The target was ATG10, a ubiquitin-like-conjugating enzyme of the autophagy pathway, from Eleutherozoa. Its binding site was a mostly helical surface, with hydrophobic side chains set among polar and charged ones.

Target sequence, possibly a single domain: MEGAGEVERVTFLTDIMEIERLSKRLKEGWEVRSHTVGTDAVPYLIKRNVMRQLPISLEAADGDSHGSGSDGSILCNVTDSRHDACQLEELDVPVTGAPSVEGHRIESCQFEYHIIHSASYNVPVLYFTACKSDGKLLTLEEVWRQVPGSYQERLRHQRWTFITQQEHPLLGRPFFQLHPCRTADLMKSVAPISKGNYVVTWLSSVGPVVGLELPLAFANLCQAR

Starting minibinder, 81 residues: MSKLERLAKAFIEAQKEGDAFFAAAIANFFVNFMSDEELDEFLKILSNFDFPDDELIEFFEDHGNNPEKVKRVVDFFKKRQ

The two are predicted to dock like this:
């Protein structure tokens, strides 16, 4: 079956090398790296130091206040997640003169994105990690809160069907993953419209959900050849 | 059926099934990389499906990451009303 929405490893390598070359000219920070698995050098694409200004629950910063796990992220506006946060409906974080309103503050969070070809799915897979300014990793719940609100409402009971926490296939430590199970189906629909770089096409489609936005200059890699 | 017609059908089916991630991926592709002409053709095809214009407007406003293209989409559907 031709055009099954998949991409072969050789084409993936060509695609990520094109991305790295353009990124160098634009100073966008994409790099191709290799990691050795057994005797094989496995190439992948990485972008580090992507800074995002995100609303983060003050409870994670509450080392000493009431000594209680105040959890503003779950507290008063999450009906479908109440199974996890029922004891934290009101929040001790809101005190006279305190940031009582939402229990959130804007933090600069550092994201790192990895793109690795999956032999089992025969598509690229997006892994990412994120940490707060104090070095603590974002939780899965905090990651979900950064997904647009209409998504959150429709996907509350299915969040783990497309953003999961997985062991990084090369580094062996926890990363978030956009689950690849629907990627071939998406690319069957989208790739015939795009006439070039599969990885750019795919990233432009899925990256924005997790804060990864490619500059429009990368569209040059998707023009007819 | 044309490639754009197949993509429009996939988008509408994703909307009806509540597959917001798949629908947003298609929408982001259009607002990011399609020419204005291709986007207009896509919207014309979408308008032929039996699906509420208000829901399409809201979806593109919530998920589009190119304000000029999102405005083009919203203006298209508002003019039909």
């Amino acid at each position: 079956m031709e055009g099954a929405g998949e991409v072969e490893r050789v084409t993936f390598l060509t695609d990520i090398m094109e991305i790295e070359r353009l990124s160098k000219r634009l100073k966008e920070g994409w790099e191709v790296r290799s990691h050795t698995v057994g005797t094989d050098a496995v190439p992948y694409l990485i972008k580090r130091n992507v800074m995002r200004q995100l609303p983060i629950s003050l409870e994670a910063a509450d080392g000493d206040s009431h000594g209680s796990g105040s959890d503003g992220s779950i507290l008063c506006n999450v009906t479908d997640s109440r199974h996890d946060a029922c004891q934290l409906e009101e929040l001790d974080v809101p005190v006279t003169g305190a940031p009582s309103v939402e229990g959130h503050r804007i933090e600069s969070c550092q994201f790192e994105y990895h793109i690795i070809h999956s032999a089992s799915y025969n598509v690229p897979v997006l892994y990412f990690t994120a940490c707060k300014s104090d070095g603590k990793l974002l939780t899965l719940e905090e990651v979900w809160r950064q997904v647009p609100g209409s998504y959150q409402e429709r996907l509350r009971h299915q969040r783990w069907t497309f953003i999961t926490q997985q062991e990084h296939p090369l580094l062996g430590r926890p990363f978030f993953q956009l689950h690849p199970c629907r990627t071939a189906d998406l690319m069957k629909s989208v790739a015939p419209i795009s006439k070039g770089n599969y990885v750019v096409t795919w990233l432009s489609s899925v990256g924005p959900v997790v804060g990864l936005e490619l500059p429009l200059a990368f569209a040059n890699l998707c023009q007819a050849r | 059926m044309s490639k754009l017609e197949r993509l429009a059908k996939a988008f509408i089916e994703a909307q009806k099934e509540g597959d917001a991630f798949f629908a947003a991926a298609i929408a982001n592709f259009f607002v990011n990389f399609m020419s204005d002409e291709e986007l207009d053709e896509f919207l014309k095809i979408l308008s032929n499906f039996d699906f509420p214009d208000d829901e399409l407007i809201e979806f593109f406003e919530d998920h589009g990451n190119n304000p000029e293209k999102v405005k083009r989409v919203v203006d298209f559907f508002k003019k039909r009303q």

All structures and binding effects described here came from computation, and none was measured.

In the starting design, which was the first working design, helix 2 supplied most of the interface. Binder F21 sat among target Y151, F162, V206 and V209, while binder F29 lay against target V190, I193, S194 and T201. Helix 1 touched target S189, P192 and I193, and binder D19 formed a salt bridge with target R182. All mutations were in the binder.

The F22P variant's affinity for the target was estimated to be far lower than that of the working design. Binder F22 had rested on target D185 and L186, and the variant could not be placed reliably. Proline lacks a backbone amide hydrogen, so it probably disturbed helix 2 as well as removing the aromatic ring.

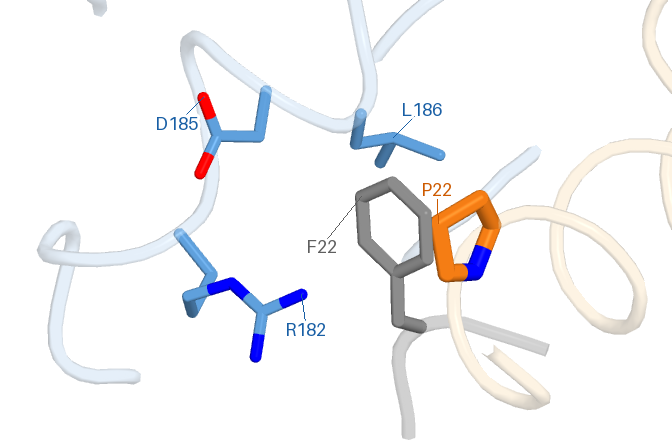
F22P near target R182, D185 and L186, with the old side chain in gray, the new one in orange and target residues in blue. Only one of the repeated predictions is pictured each time, with dashes for its possible hydrogen bonds; some don't hold up in repeat predictions, and the text doesn't count them.

F21L was predicted to render the binder less potent at binding than the working design. No dependable bound structure emerged. Leucine kept position 21 hydrophobic, but may have been too small to span target Y151, F162, V206 and V209 as the ring had.

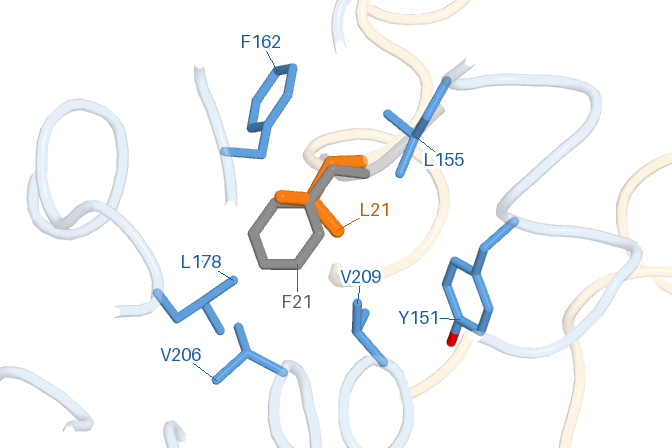
F21L among target Y151, L155, F162, L178, V206 and V209.

With F22H/N28Q/F29W, binding was expected to be severely compromised. These helix 2 positions had contacted target L186, P208 and I193, respectively, among others, and their new contacts were uncertain. Tryptophan may have been too bulky at position 29, but its effect could not be separated from the rest.

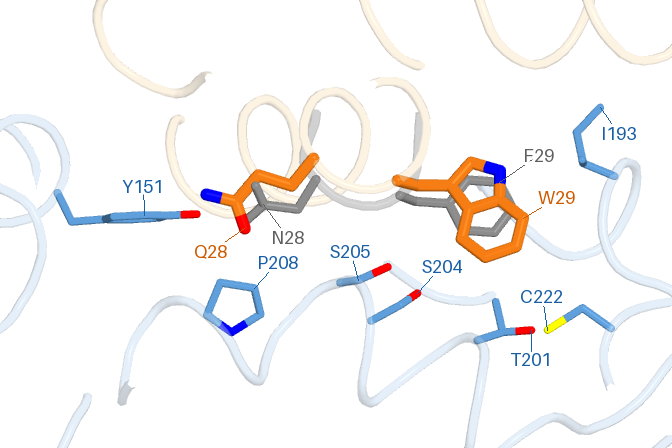
F29W and N28Q near target Y151, I193, T201, S205 and P208.

The binder bearing F21Y/A25F/F29R was modelled as sticking far worse than the working design. It had no settled position on the target. Plausible costs were a hydroxyl in the hydrophobic pocket around binder F21, a ring where binder A25 had fitted against target L186 and S205, and a charge beside target V190 and I193.

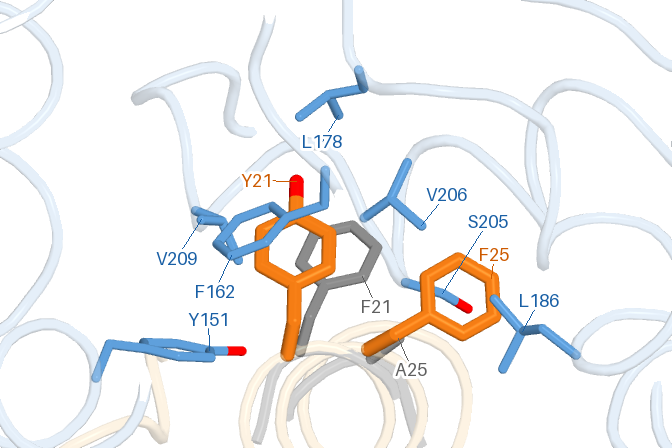
F21Y and A25F laid onto the earlier design's pose, near target Y151, F162, L186, S205 and V206.

The computed binding verdict on A25T/N28W was a large loss. Both original side chains had touched target S205, and the variant's placement was unclear. Enlarging neighbours on one helical face may have held helix 2 away from the target.

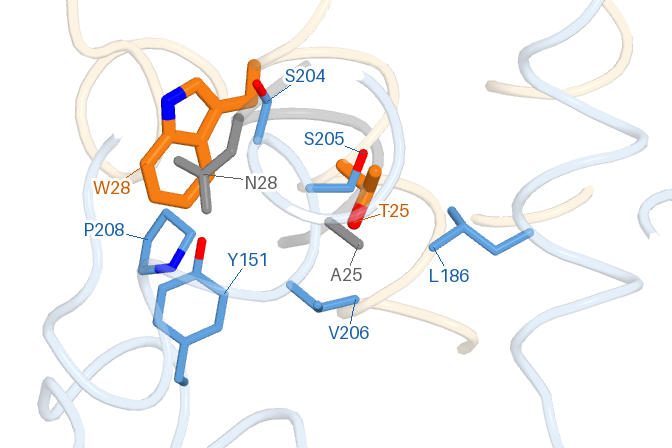
N28W and A25T near target Y151, L186, S205 and P208.

The F29N variant's affinity was estimated to be far below that of the working design. Its contacts could not be assigned with confidence. A small polar amide was presumably a poor substitute for the ring covering target V190 and I193, and this single mutation pointed to binder F29 as an anchor.

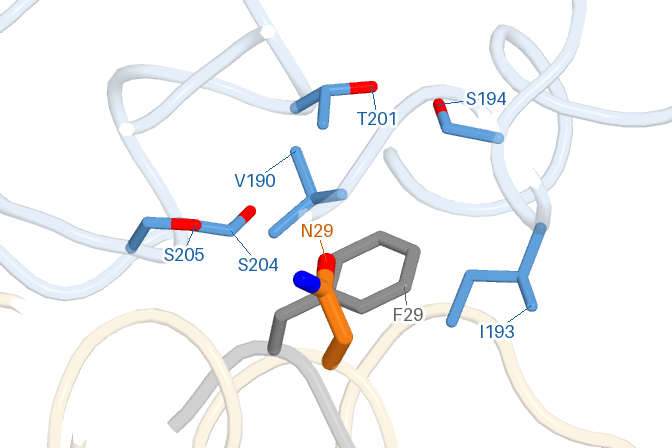
F29N beside target V190, I193, S194 and T201.

L7Y/A20V/N28M was predicted to make the binder less potent at binding. Binder L7 had touched target S189, binder A20 target R154 and L155, and binder N28 target S205 and P208. Every replacement was larger, so crowding was possible, but no trustworthy complex was available to show it.

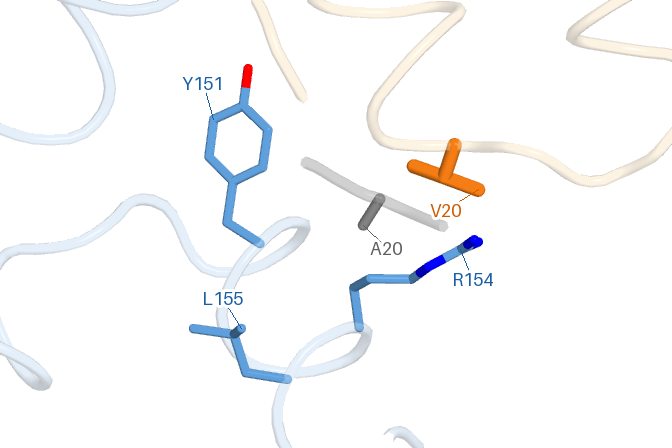
A20V beside target Y151, R154 and L155.

With A25Y alone, binding was expected to be badly compromised. The alanine methyl had tucked against target L186 and S205, whereas the tyrosine variant found no clear binding mode. Helix 2 apparently ran too close to the target here to admit a ring.

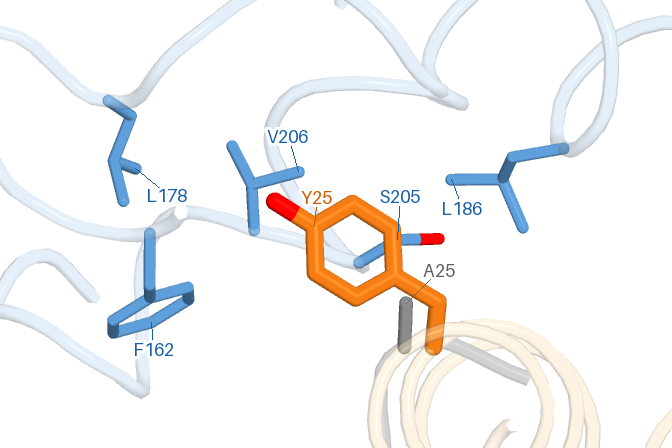
A25Y among target F162, L178, L186, S205 and V206.

The binder bearing F22Q/H63F was modelled as sticking far better, and it became the working design. Binder Q22 kept the contact with target L186, lay along target R182 and hydrogen-bonded to its backbone. In a binder loop, F63 only grazed target S150 and Y151, giving up the histidine's hydrogen bond to S150. Binder L7 also reached target I193, although binder K3 came near the like charge of target K195. A flexible side chain at position 22 may have suited this charged edge better than a ring, but neither mutation was tested alone.

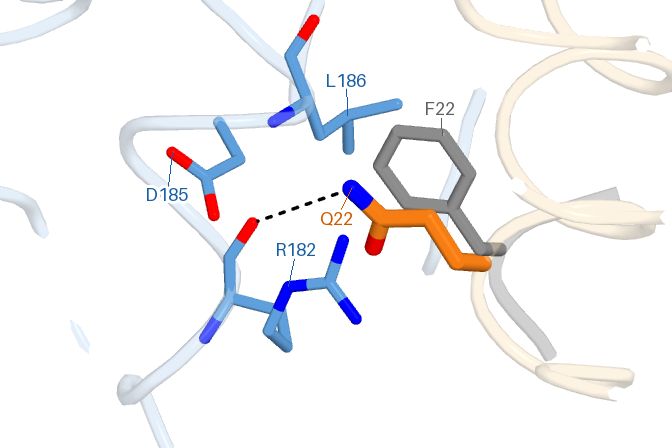
F22Q beside target R182, D185 and L186.

For A20Y/A25Y/F29M, the computed verdict was much weaker binding. No reliable complex was obtained. A25Y had already been costly by itself and might have sufficed, leaving the effects of tyrosine near target R154 and methionine near target I193 unresolved.

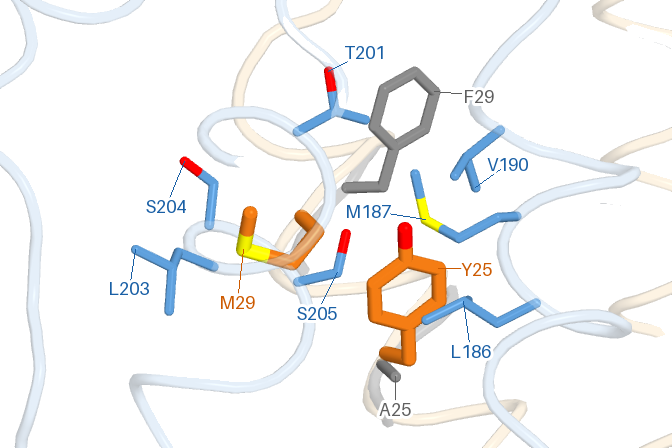
F29M and A25Y laid onto the earlier design's pose, near target L186, V190, T201 and S205.

The E38Q variant's affinity was estimated to be higher than that of the working design, and the mutation was carried forward. Neither side chain at this helix 3 position made lasting contact with the target, though elsewhere binder N65 gained a contact with target P208. Removing a negative charge may have acted indirectly, but the contacts did not establish why it helped.

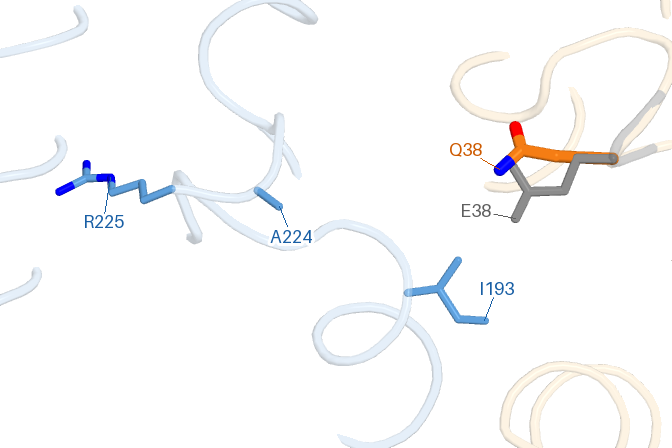
E38Q with target I193, A224 and R225.

K3R/A25D/F63N was predicted to leave the binder far less potent at binding. Binder K3 had hydrogen-bonded to the backbone of target P192, and binder F63 had leaned on target Y151. The new arrangement was uncertain. Burying aspartate against target L186 seemed a likely penalty, though it was not isolated.

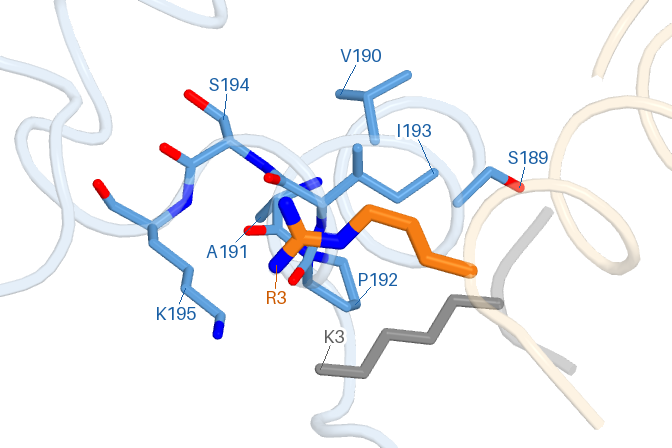
K3R laid onto the earlier design's pose, near target P192, I193 and K195.

With K3A/F29V/N65W, binding was expected to suffer greatly. Binder A3 still touched target P192 but lost the hydrogen bond, and binder V29 retained target V190 and I193 without reaching S194 or T201. Binder W65 added a contact with target E213, yet binder N28 lost its hold on target Y151 and P208, and binder F59 its backbone hydrogen bond to target R154. The result was consistent with a need for a full ring at position 29, without proving it.

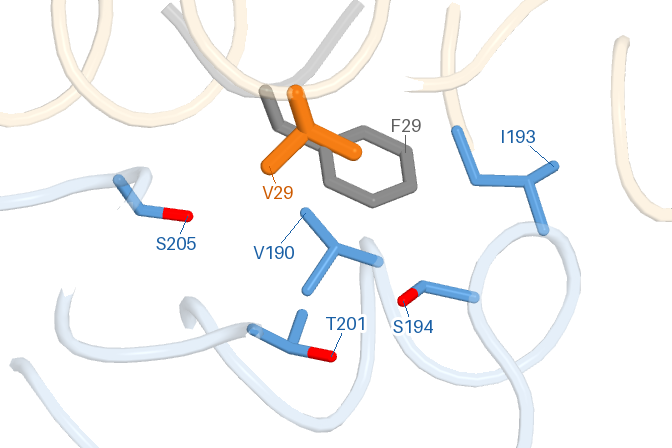
F29V beside target V190, I193, S194 and T201.

The binder bearing G18T/N28I/F63D was modelled as sticking far worse than the working design. Its position on the target was poorly defined. Isoleucine could not reproduce the hydrogen bonds from binder N28 to target Y151 and the S205 backbone. Threonine may also have strained the loop where binder G18 bonded to target Q158, and aspartate removed a ring from beside target Y151.

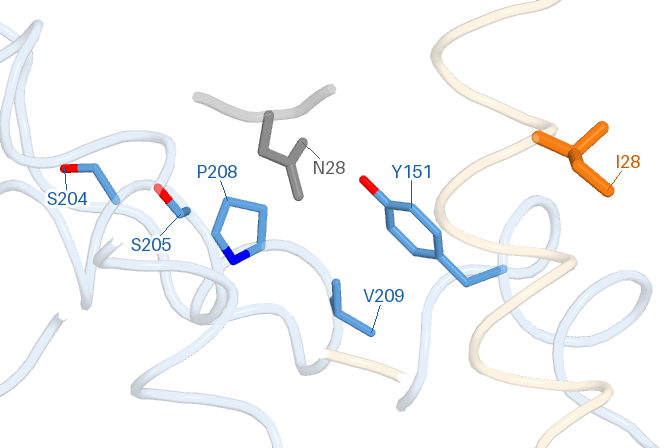
N28I laid onto the earlier design's pose, near target Y151, S205 and P208.

The computed verdict on L7M/A20S was a steep fall in binding. Binder M7 kept the leucine's contacts and added target V190. Binder S20 stayed on target R154 but lost target L155 and a backbone hydrogen bond to target Q158. Binder F33, F59 and N65 also lost interactions, although F63 gained one, suggesting that the binder had shifted. Either mutation could have been responsible.

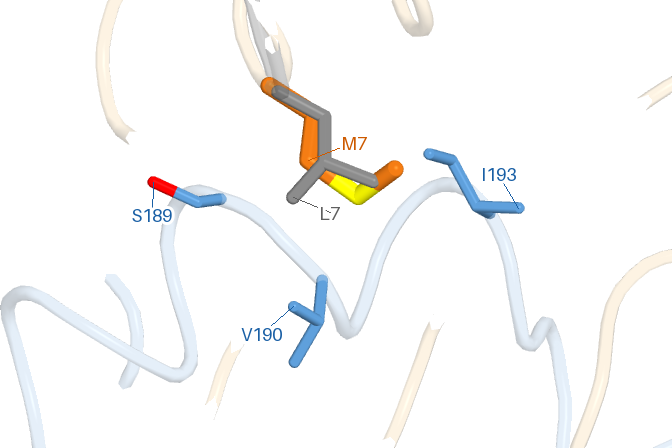
L7M beside target S189, V190 and I193.

The F49E variant's affinity was estimated to be lower than that of the working design. This loop position had no persistent target contact before or after. Even so, backbone hydrogen bonds from binder G18 and F59 to target Q158 and R154 disappeared, as did the contact of binder N65 with target P208, while binder M34 gained target I193. The phenylalanine may have supported the binder's own fold.

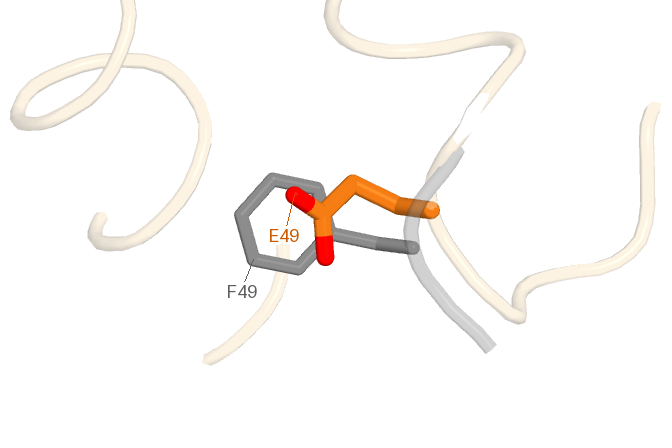
F49E, with no target residue close enough to be drawn.

Q22M/F33I/N65Q was predicted to render the binder more potent at binding, and this variant became the working design. Binder M22 kept the contacts with target R182 and L186 through a flexible, nonpolar chain. Binder I33 gave up target V200 and T201, kept S204 and C222, and added A219. The longer amide of binder Q65 stayed on target P208 and reached a hydrogen bond with target E213. Binder L4 and N32 gained target I193 and L216, respectively, while binder F21 lost target L178 and binder D62 its backbone bond to target S150. No single mutation could be credited.

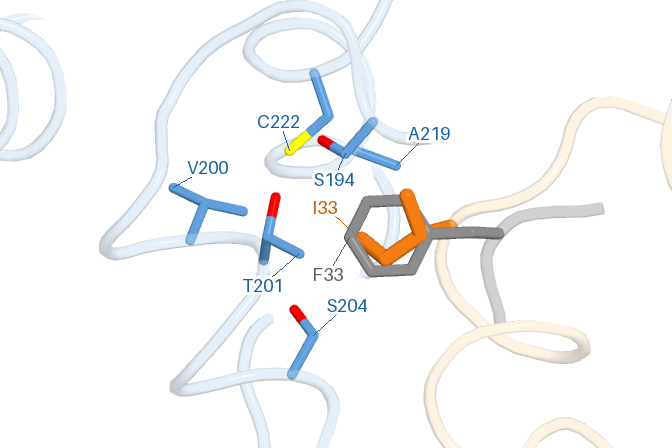
F33I near target V200, T201, S204, A219 and C222.

With F21M/A25G, binding was expected to be compromised. Binder M21 kept only target F162, losing R182, V206 and V209, and binder G25 scarcely reached target L186 and S205. The salt bridge from binder D62 to target R154 also disappeared. Both mutations thinned the packing, and glycine may additionally have loosened helix 2.

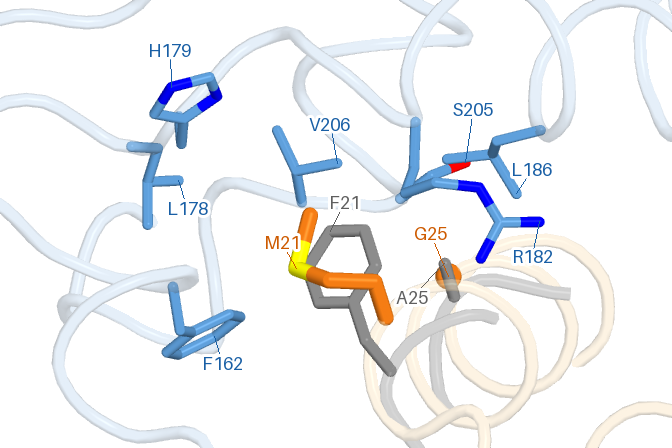
F21M and A25G near target F162, R182, L186, S205 and V206.

The best design overall was F22M/F33I/E38Q/H63F/N65Q relative to the start. It was predicted to bind far better than the starting design, with a confidently modelled interface.

Final sequence: MSKLERLAKAFIEAQKEGDAFMAAAIANFFVNIMSDEQLDEFLKILSNFDFPDDELIEFFEDFGQNPEKVKRVVDFFKKRQ

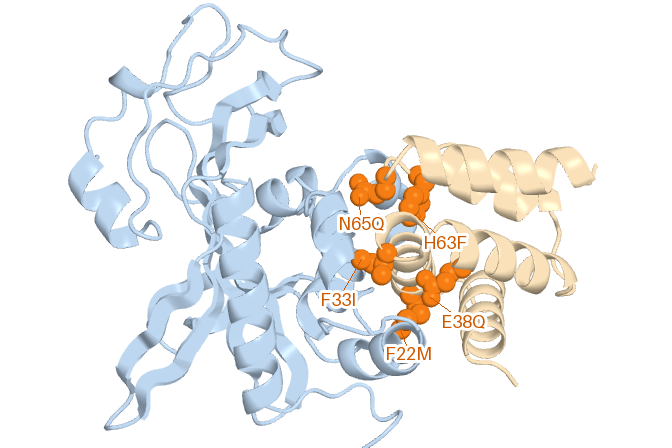
The whole final complex, with the target in pale blue, the binder in pale orange and side chains that differ from the start as orange spheres.

The predictions favored an interface built on binder helix 2, with phenylalanine at position 21 against target F162, V206 and V209, and at position 29 against target V190, I193 and T201. Between them they favored alanine at 25, close to target L186 and S205. Alanine at binder position 20 and a hydrogen-bonding asparagine at 28, facing target Y151 and S205, were also retained, though both were only changed alongside other positions. Around this core, binder L4 and L7 covered target I193, and binder D19 and D62 paired with target R182 and R154.

Predicted gains came from outside the core. The favored combinations had flexible glutamine or methionine at binder position 22, isoleucine at 33, phenylalanine at 63 and glutamine at 65, while neutral glutamine at 38 helped on its own. The predictions argued against proline in helix 2, bulk at 25, smaller or polar replacements for the rings at 21 and 29, and a negative charge in place of binder F49, even though that residue lay outside the interface.